# Recognition of a Rieske domain-containing protein by an antibody Fv

The surface this Fv covers on its target, a Rieske domain-containing protein from the Terrabacteria group, spans a helical tryptophan, a loop rich in proline and glycine, and strands bearing both acidic and basic side chains.

Target: MYMSVSRSTYRHRLSSEDVRKTRILITKDAWKLFPGPGERVALRIGARRFDAEIKSERCACVPPEHEHYHLICPALKGQSGFKNGALVVIAKDSDGGYRFVEERG

Starting Fv: VH: EVQLVQSGAEVKKPGESLKISCKGSGYISDFDAIGWVRQMPGKGLEWMGMIQPFFGTTRYSPSFQGQVTISADKSITTAYLQWSSLKASDTAMYYCARANFSDSQRALDPWGQGTLVTVSS VL: DIVMTQTPLSSPVTLGQPASISCRSSQSLLNTFGDTNLSWLQQRPGQPPRLLIYKASNRASGVPDRFSGSGAGTDFTLKISRVEAEDVGVYYCMQSLQKPNTFGGGTKVEIK

Computed backbone of the complex, before any changes:
Amino acid sequence: MYMSVSRSTYRHRLSSEDVRKTRILITKDAWKLFPGPGERVALRIGARRFDAEIKSERCACVPPEHEHYHLICPALKGQSGFKNGALVVIAKDSDGGYRFVEERG
Amino acid sequence: EVQLVQSGAEVKKPGESLKISCKGSGYISDFDAIGWVRQMPGKGLEWMGMIQPFFGTTRYSPSFQGQVTISADKSITTAYLQWSSLKASDTAMYYCARANFSDSQRALDPWGQGTLVTVSS
Amino acid sequence: DIVMTQTPLSSPVTLGQPASISCRSSQSLLNTFGDTNLSWLQQRPGQPPRLLIYKASNRASGVPDRFSGSGAGTDFTLKISRVEAEDVGVYYCMQSLQKPNTFGGGTKVEIK
């Protein structure tokens, strides 16, 4: 069984759509690691902190009613680790903030 | 369609406890929250707080922090508003409403029918 | 906390005439997606509130087109183009950008 979430981290391989729309899909097994929609999120990229937000979108493209959960942070645009196929890690800090971490490998 | 049905009117004395309920039917997204709103007789609307049951997140207005407890039972799609010791000033109409986060609407819709709480000695 | 200020407090209107309600927030209601987190609610006498407008200008399902919302940033307006008898009630703006969510003080629309 593969898990995209461990104790305080979320691992995700970016899709072309994630990159094009400057967002990170959060899979359902990881929803509880993040605050719900409507909560403000601080995302640290390197030494700087940026505003991020959770956006939910209802999808009717296949089965009945389901939701897509995305982390939206405009500051991700142009970051070196934010490209199609990259494996990224989002780690929750002890202060309740989050870190964007590139994973080589 | 989503509907919210609240528990019936209550007549209580100061110092008594009370737990009122708000039961949802129809599709309620895991992203949605249930909010509680007070309306004192002849007055406007006051946001008391909300709960997102899936995320376990509860938020209170500072005016109500420590005054009430908001909780939920996700298995029966029910949210609760609870007082450990009622005051006469708690006499009001209490509404629940779904905070609709689906499709980024971010509005209170629908609303329950209200629960009138009367606290008198 | 974001303070929401509504004017006027009371709006007596002749049937068939327009009504306009103003709401001002103490800070911008724009979020990081570019959405404005401002709603308008209607409360008819003896009834629970009802959503009219979300995201400043979107009519909720079943709301007649005589209701329109406009504004951005900190200044918002609800307009009723031709007031009907069923429009009597109290109207509230609400912000949902931050917790606690906050309401304006309300505007009573009544027929004179």

All structures and binding outcomes here are computed predictions, not assay results. Numbering is sequential along each chain. Binder residues are marked VH or VL, and unmarked residues belong to the target. Each mutant is built on the baseline, the best design so far.

## 1. VH D30P, VL N31T and VL N101Y

For binding to the target, VH D30P, VL N31T and VL N101Y are together predicted to be beneficial. Their own contacts hardly explain why: VH Pro30 still grazes Trp31 but no longer Lys28, VL Thr31 still grazes Glu53, and VL position 101 stays unengaged. Elsewhere, VH Asp103 gains a main-chain hydrogen bond with Ser56. This mutant becomes the baseline.

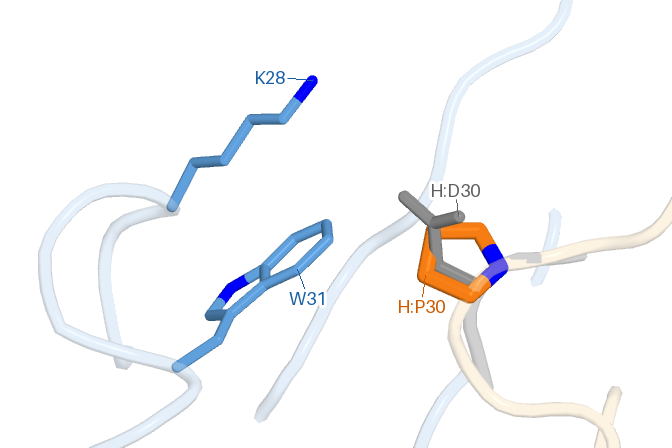
VH D30P, with the old side chain gray, the new one orange, and target Lys28 and Trp31 blue. These views use one predicted model apiece and draw its polar contacts as dashes; the description keeps to bonds found in a majority of the models.

## 2. VH Q52V

Modeling suggests that, upon VH Q52V, the binder loses affinity. The glutamine hydrogen-bonds to the backbone of Pro37, which a valine side chain cannot do. That may explain the loss, although the mutant cannot be placed reliably on the target.

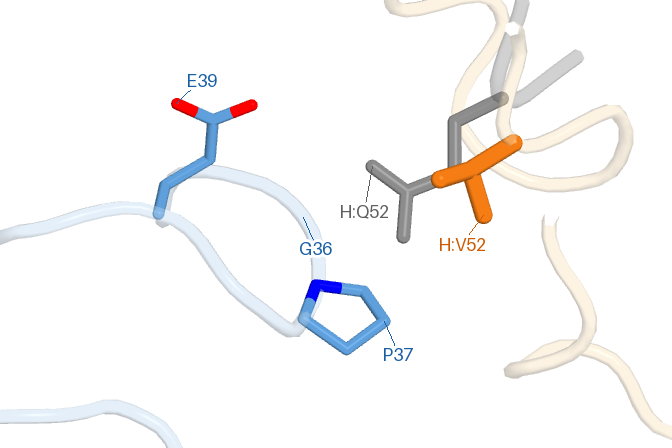
VH Q52V with target Gly36, Pro37 and Glu39.

## 3. VH Q52W, VH F54N and VL D35Y

Compared with the baseline, the binder carrying VH Q52W, VH F54N and VL D35Y shows a large loss of predicted affinity. Beforehand, VH Gln52 bonds to Pro37, VH Phe54 rests against Trp31 and Lys32, and VL Asp35, though near acidic Glu53, forms a salt bridge with Lys55. The new arrangement is uncertain, and no mutation can be singled out.

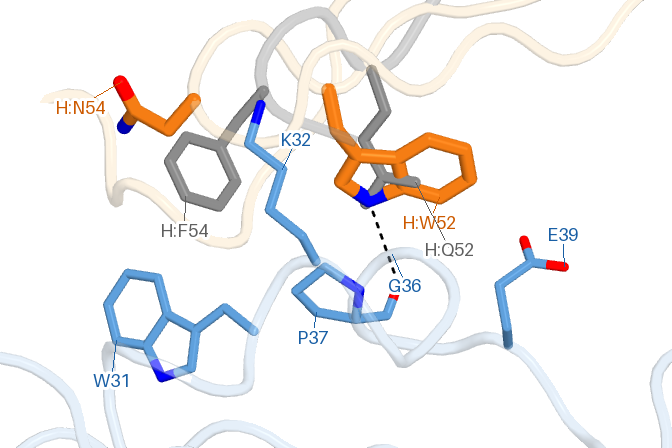
VH Q52W and F54N with target Trp31, Lys32, Pro37 and Glu39.

## 4. VH F54W and VL D35F

Our model estimates that VH F54W with VL D35F greatly diminishes binding. No dependable complex emerges. Tryptophan may be too bulky for the phenylalanine's place beside Trp31 and Lys32, or removing the charge that pairs with Lys55 may be costly.

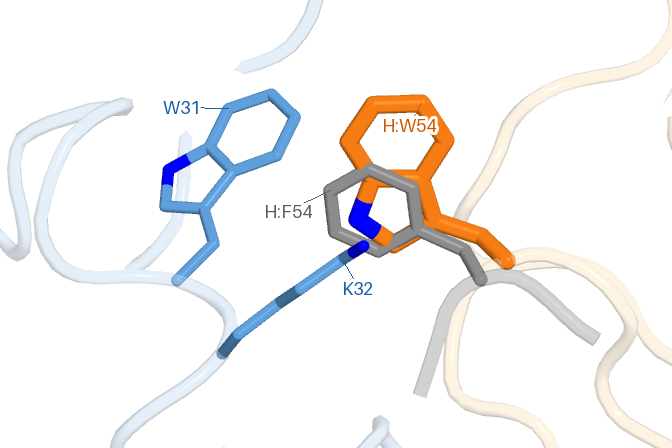
VH F54W with target Trp31 and Lys32.

## 5. VH T57H and VH S104Y

The modeled interface after VH T57H and S104Y is plausibly far less stable. VH Thr57 originally just brushes Glu39, while VH Ser104 skims Glu53, Lys55 and Ser56. Rings may crowd these margins, but the mutant's placement is too uncertain to tell.

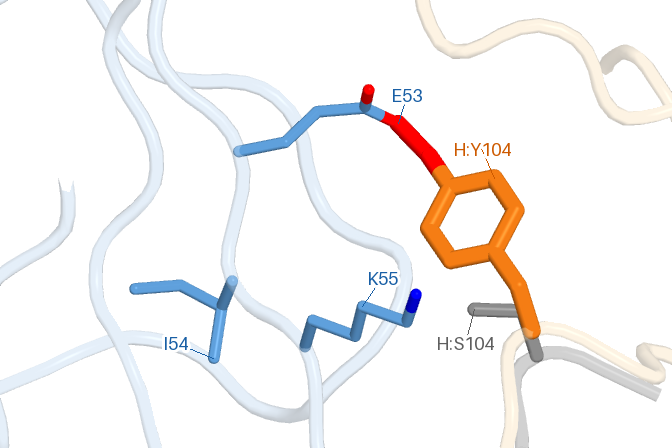
VH S104Y with target Glu53, Ile54 and Lys55.

## 6. VH Q52Y, VH S102H and VL F33I

Consider VH Q52Y, VH S102H and VL F33I. Together they hurt predicted binding. VH Tyr52 keeps the Pro37 hydrogen bond and adds one to Glu39. However, VH His102 leans on Glu57 and Arg58 without serine's bond to the Arg58 backbone, and VL Ile33 reaches only Ile72, where phenylalanine also covers Ala52, Glu53 and Pro74. These losses may outweigh the gains.

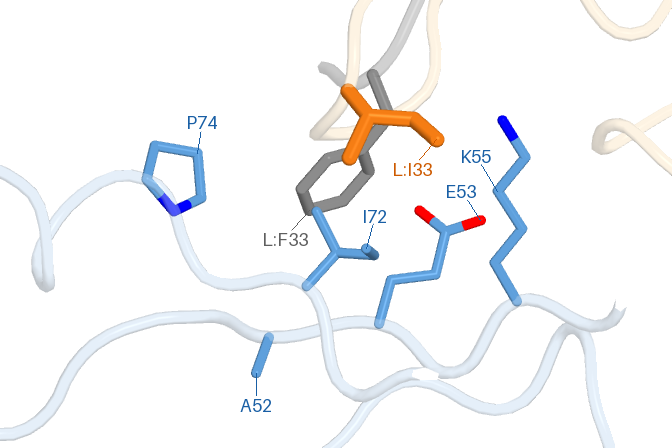
VL F33I with target Ala52, Glu53, Ile72 and Pro74.

## 7. VH S104G

For binding, VH S104G is predicted to be beneficial. The contacts offer no clear reason: serine's slight contacts dwindle to Ser56 alone, and VH Tyr27 loses its interactions with Arg58 and Glu67. Glycine may relieve crowding or ease a turn in CDR-H3, consistent with the poor showing of the mutant bearing tyrosine here. The mutation joins the baseline.

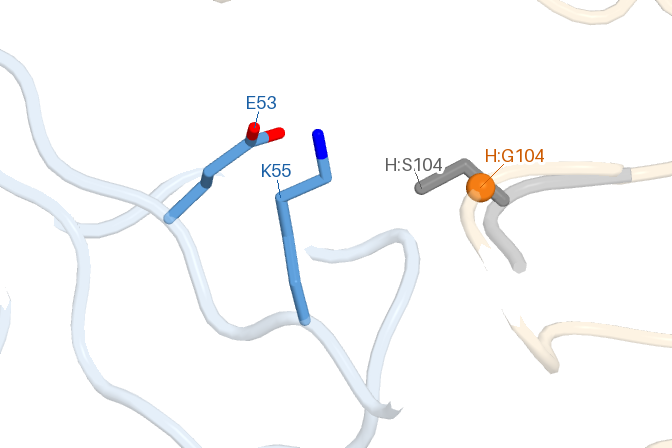
VH S104G with target Glu53 and Lys55.

## 8. VH F55K and VH D103G

Modeling suggests that, upon VH F55K and D103G, affinity falls sharply. VH Phe55 spreads over Pro35, Gly36, Pro37 and Tyr69, a surface suited to a flat ring. Lysine retains only Pro35, while bonding to the backbones of Trp31 and Phe34. VH Gly103 keeps the main-chain bond to Ser56 but loses aspartate's bond to Arg58. Other polar links to Pro37, Glu53 and Ser56 also disappear.

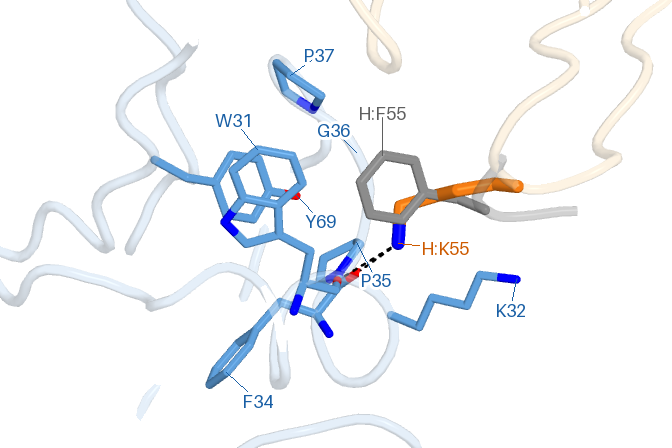
VH F55K with target Trp31, Phe34, Pro35, Pro37 and Tyr69.

## 9. VH D103R

Relative to the baseline, the binder carrying VH D103R shows a loss of predicted affinity. Aspartate bonds to the backbones of Ser56 and Arg58, whereas arginine lies against Arg58, bringing positive charges together. Repulsion and lost hydrogen bonds probably both contribute. The salt bridge from VH Arg106 to Glu53 also breaks.

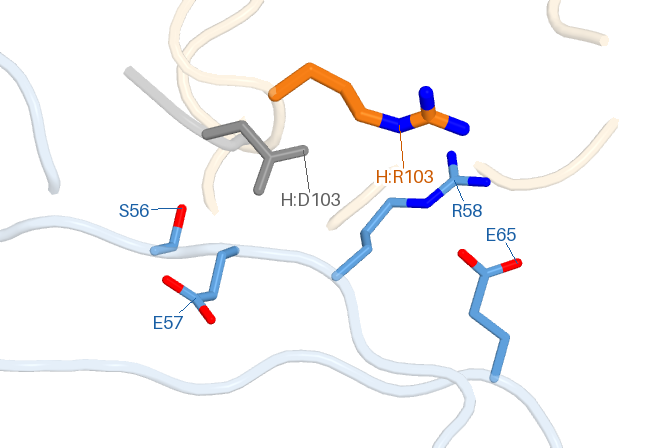
VH D103R with target Ser56, Glu57 and Arg58.

## 10. VH P30A, VH S102R and VH Q105V

Our model estimates that VH P30A, S102R and Q105V strongly diminish binding. VH Ala30 loosens the contact that proline now makes with Trp31, and VH position 105 remains unengaged. Replacing a lightly touching serine, VH Arg102 pairs with Glu67 but presses on like-charged Arg58, a possible liability. VH Phe101 loses its backbone bond to Ser56.

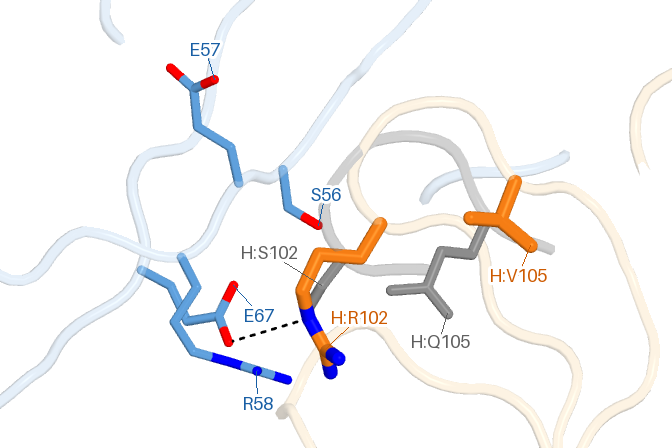
VH S102R and Q105V with target Ser56, Arg58 and Glu67.

## 11. VH Q52Y and VH D103G

The modeled interface after VH Q52Y and D103G is plausibly about as stable as before. Tyrosine preserves glutamine's Gly36 contact and Pro37 bond, and adds packing on the loop and a bond to Glu39. Glycine forfeits the bond to the Arg58 backbone. The effects may cancel, or both may be small. The baseline stays unchanged.

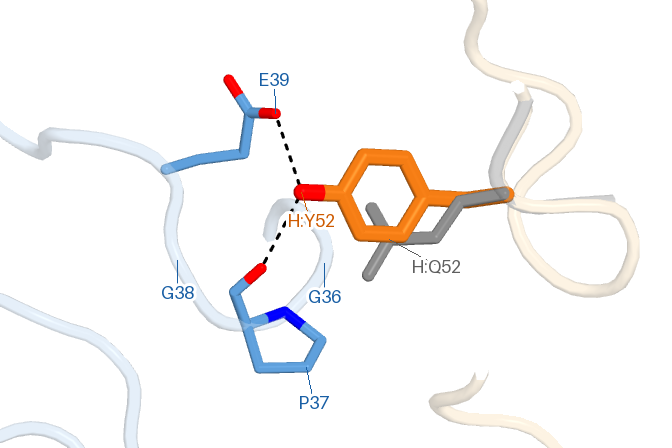
VH Q52Y with target Gly36 through Glu39.

## 12. VH Y27L and VH S102K

Consider VH Y27L with S102K. The pair severely hurts predicted binding. Leucine gives up tyrosine's faint contact with Glu67. Lysine, unlike the small serine, settles against Arg58, and VH Phe101 again loses its Ser56 bond. As in mutants 9 and 10, positive charge beside Arg58 is a likely cause.

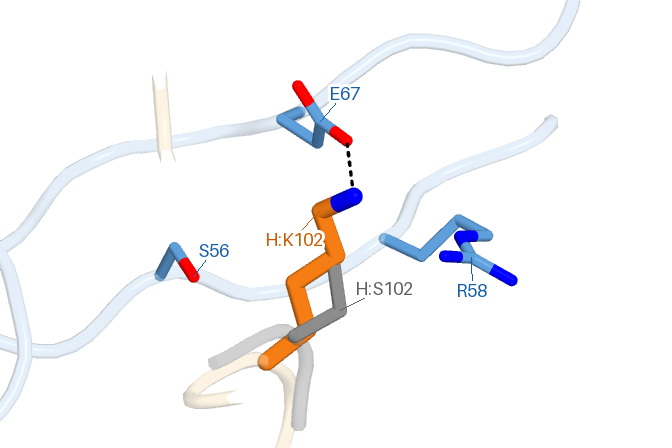
VH S102K with target Ser56, Arg58 and Glu67.

## 13. VH R106G and VL T32S

For binding, VH R106G with VL T32S is predicted to be beneficial. Glycine surrenders arginine's salt bridge to Glu53, but VL Ser32 bonds to that glutamate through both backbone and side chain and meets Pro74, whereas the baseline's threonine makes no lasting contact. VH Tyr27 regains Arg58 and Glu67, and VH Phe31 reaches His68, although VH Asp103 loses its Serine56 main-chain bond. Removing arginine may let the VL loop approach, but neither mutation is tested alone. Both enter the baseline.

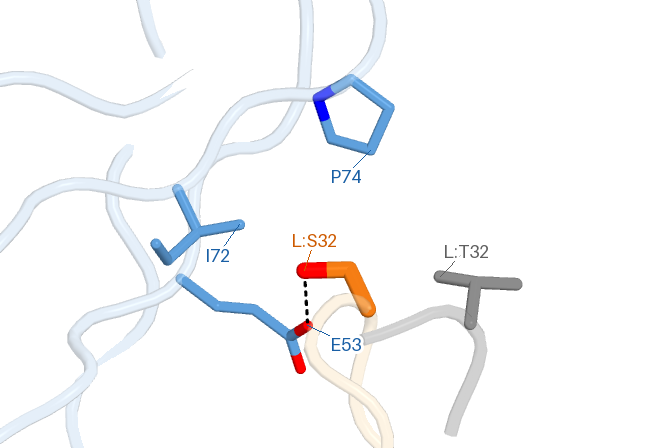
VL T32S with target Glu53, Ile72 and Pro74.

## 14. VH F54E and VH R59S

Modeling suggests that, upon VH F54E and R59S, the binder loses much of its affinity. The mutations remove both the ring lying against Trp31 and Lys32 and the charge that pairs with Glu39. Either loss could matter, and the resulting geometry is unresolved.

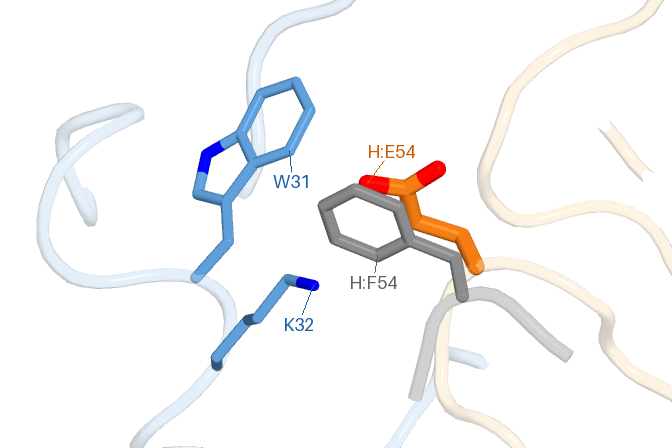
VH F54E with target Trp31 and Lys32.

## 15. VH Q52Y and VL T31D

Against the baseline, the binder carrying VH Q52Y and VL T31D shows lower predicted affinity. Local contacts do not explain this: tyrosine again adds a Glu39 bond, and aspartate trades threonine's slight touch on Glu53 for a salt bridge with Lys55. The cost may lie in CDR-H1, where VH Tyr27 releases Arg58 and Glu67 and VH Phe31 leaves His68.

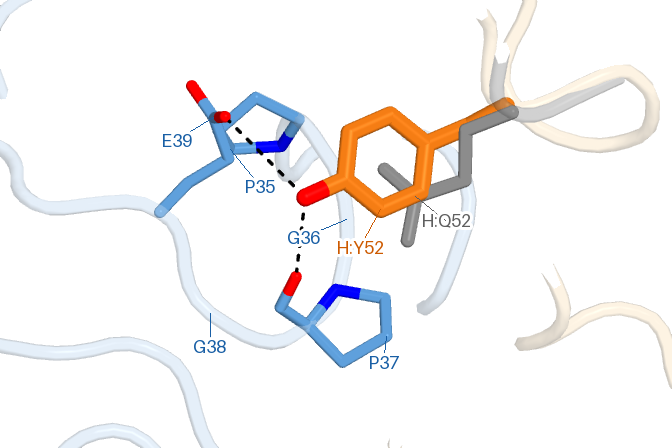
VH Q52Y with target Pro35 through Glu39.

## 16. VH Y27R, VH F54D and VH F101H

Our model estimates that VH Y27R, F54D and F101H greatly diminish binding. The original rings engage Arg58 and Glu67, Trp31 and Lys32, and Pro37 and Gly38, respectively. Charged or more polar replacements probably pack less well, though no trustworthy structure shows their contacts.

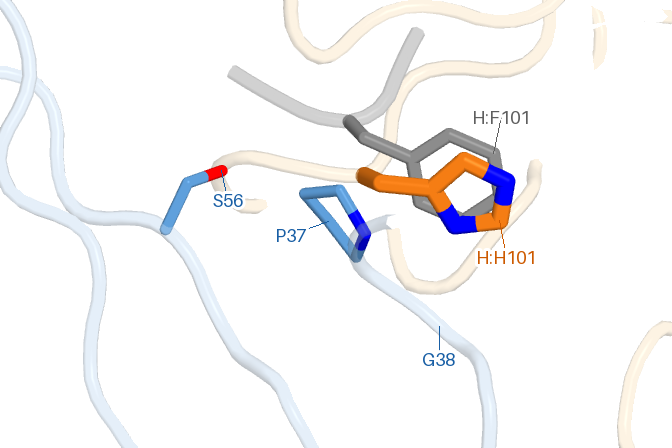
VH F101H with target Pro37, Gly38 and Ser56.

## 17. VH S29N, VH F31R and VH F55V

The modeled interface after VH S29N, F31R and F55V is plausibly far less stable. In the baseline, VH Ser29 bonds to Glu67, while both phenylalanines cover Trp31, Pro37 and Tyr69. Charged arginine and short valine seem poor substitutes on this largely nonpolar patch, but the mutant's binding mode remains undefined.

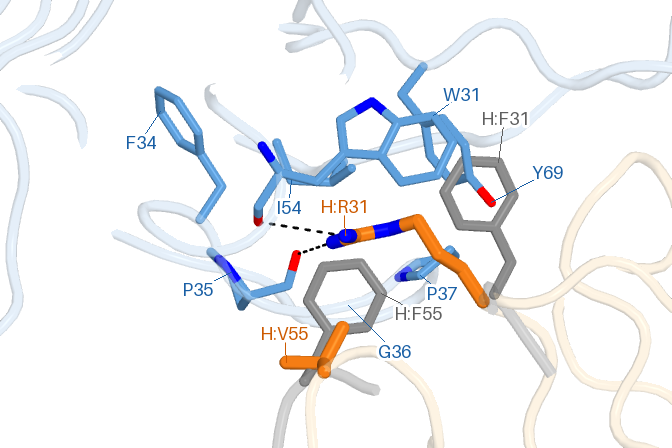
VH F31R and F55V with target Trp31, Pro35, Pro37 and Tyr69.

## What this target wants from a binder

The best design, mutant 13, carries VH D30P, S104G and R106G with VL N31T, T32S and N101Y. It is predicted to bind far better than the start, and its interface is modeled with confidence.

Final Fv: VH: EVQLVQSGAEVKKPGESLKISCKGSGYISPFDAIGWVRQMPGKGLEWMGMIQPFFGTTRYSPSFQGQVTISADKSITTAYLQWSSLKASDTAMYYCARANFSDGQGALDPWGQGTLVTVSS VL: DIVMTQTPLSSPVTLGQPASISCRSSQSLLTSFGDTNLSWLQQRPGQPPRLLIYKASNRASGVPDRFSGSGAGTDFTLKISRVEAEDVGVYYCMQSLQKPYTFGGGTKVEIK

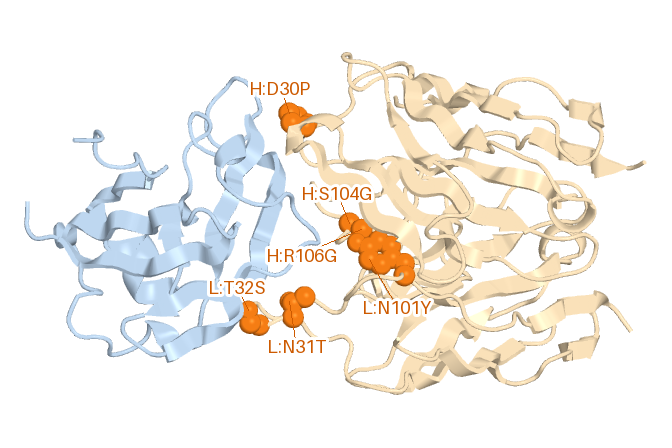
The final complex, with the target pale blue, the binder pale orange, and side chains that differ from the start as orange spheres.

The predictions favor an aromatic core, with phenylalanines at VH positions 31, 54, 55 and 101 covering Trp31, Tyr69 and the loop from Pro35 to Gly38, and VH Pro30 alongside. VL Phe33 supplies another ring over Glu53 to Lys55 and Ile72. The support for these residues comes from combined mutations, so their individual weights are uncertain.

Around this core, the models favor polar partners. VH position 52 takes a hydrogen-bond donor for the Pro37 backbone, with glutamine retained and tyrosine bringing no net gain in the combinations tried. VH Arg59 and VL Lys99 complement Glu39, the hydroxyls of VH Tyr27 and VH Ser29 address Glu67, and VL Ser32 engages Glu53.

In CDR-H3, the preferred design stays compact, with VH Ser102, VH Gly104 and, in company with VL Ser32, VH Gly106. The predictions argue against positive charge at VH positions 102 and 103 beside Arg58, and against exchanging the core rings for charged or smaller side chains.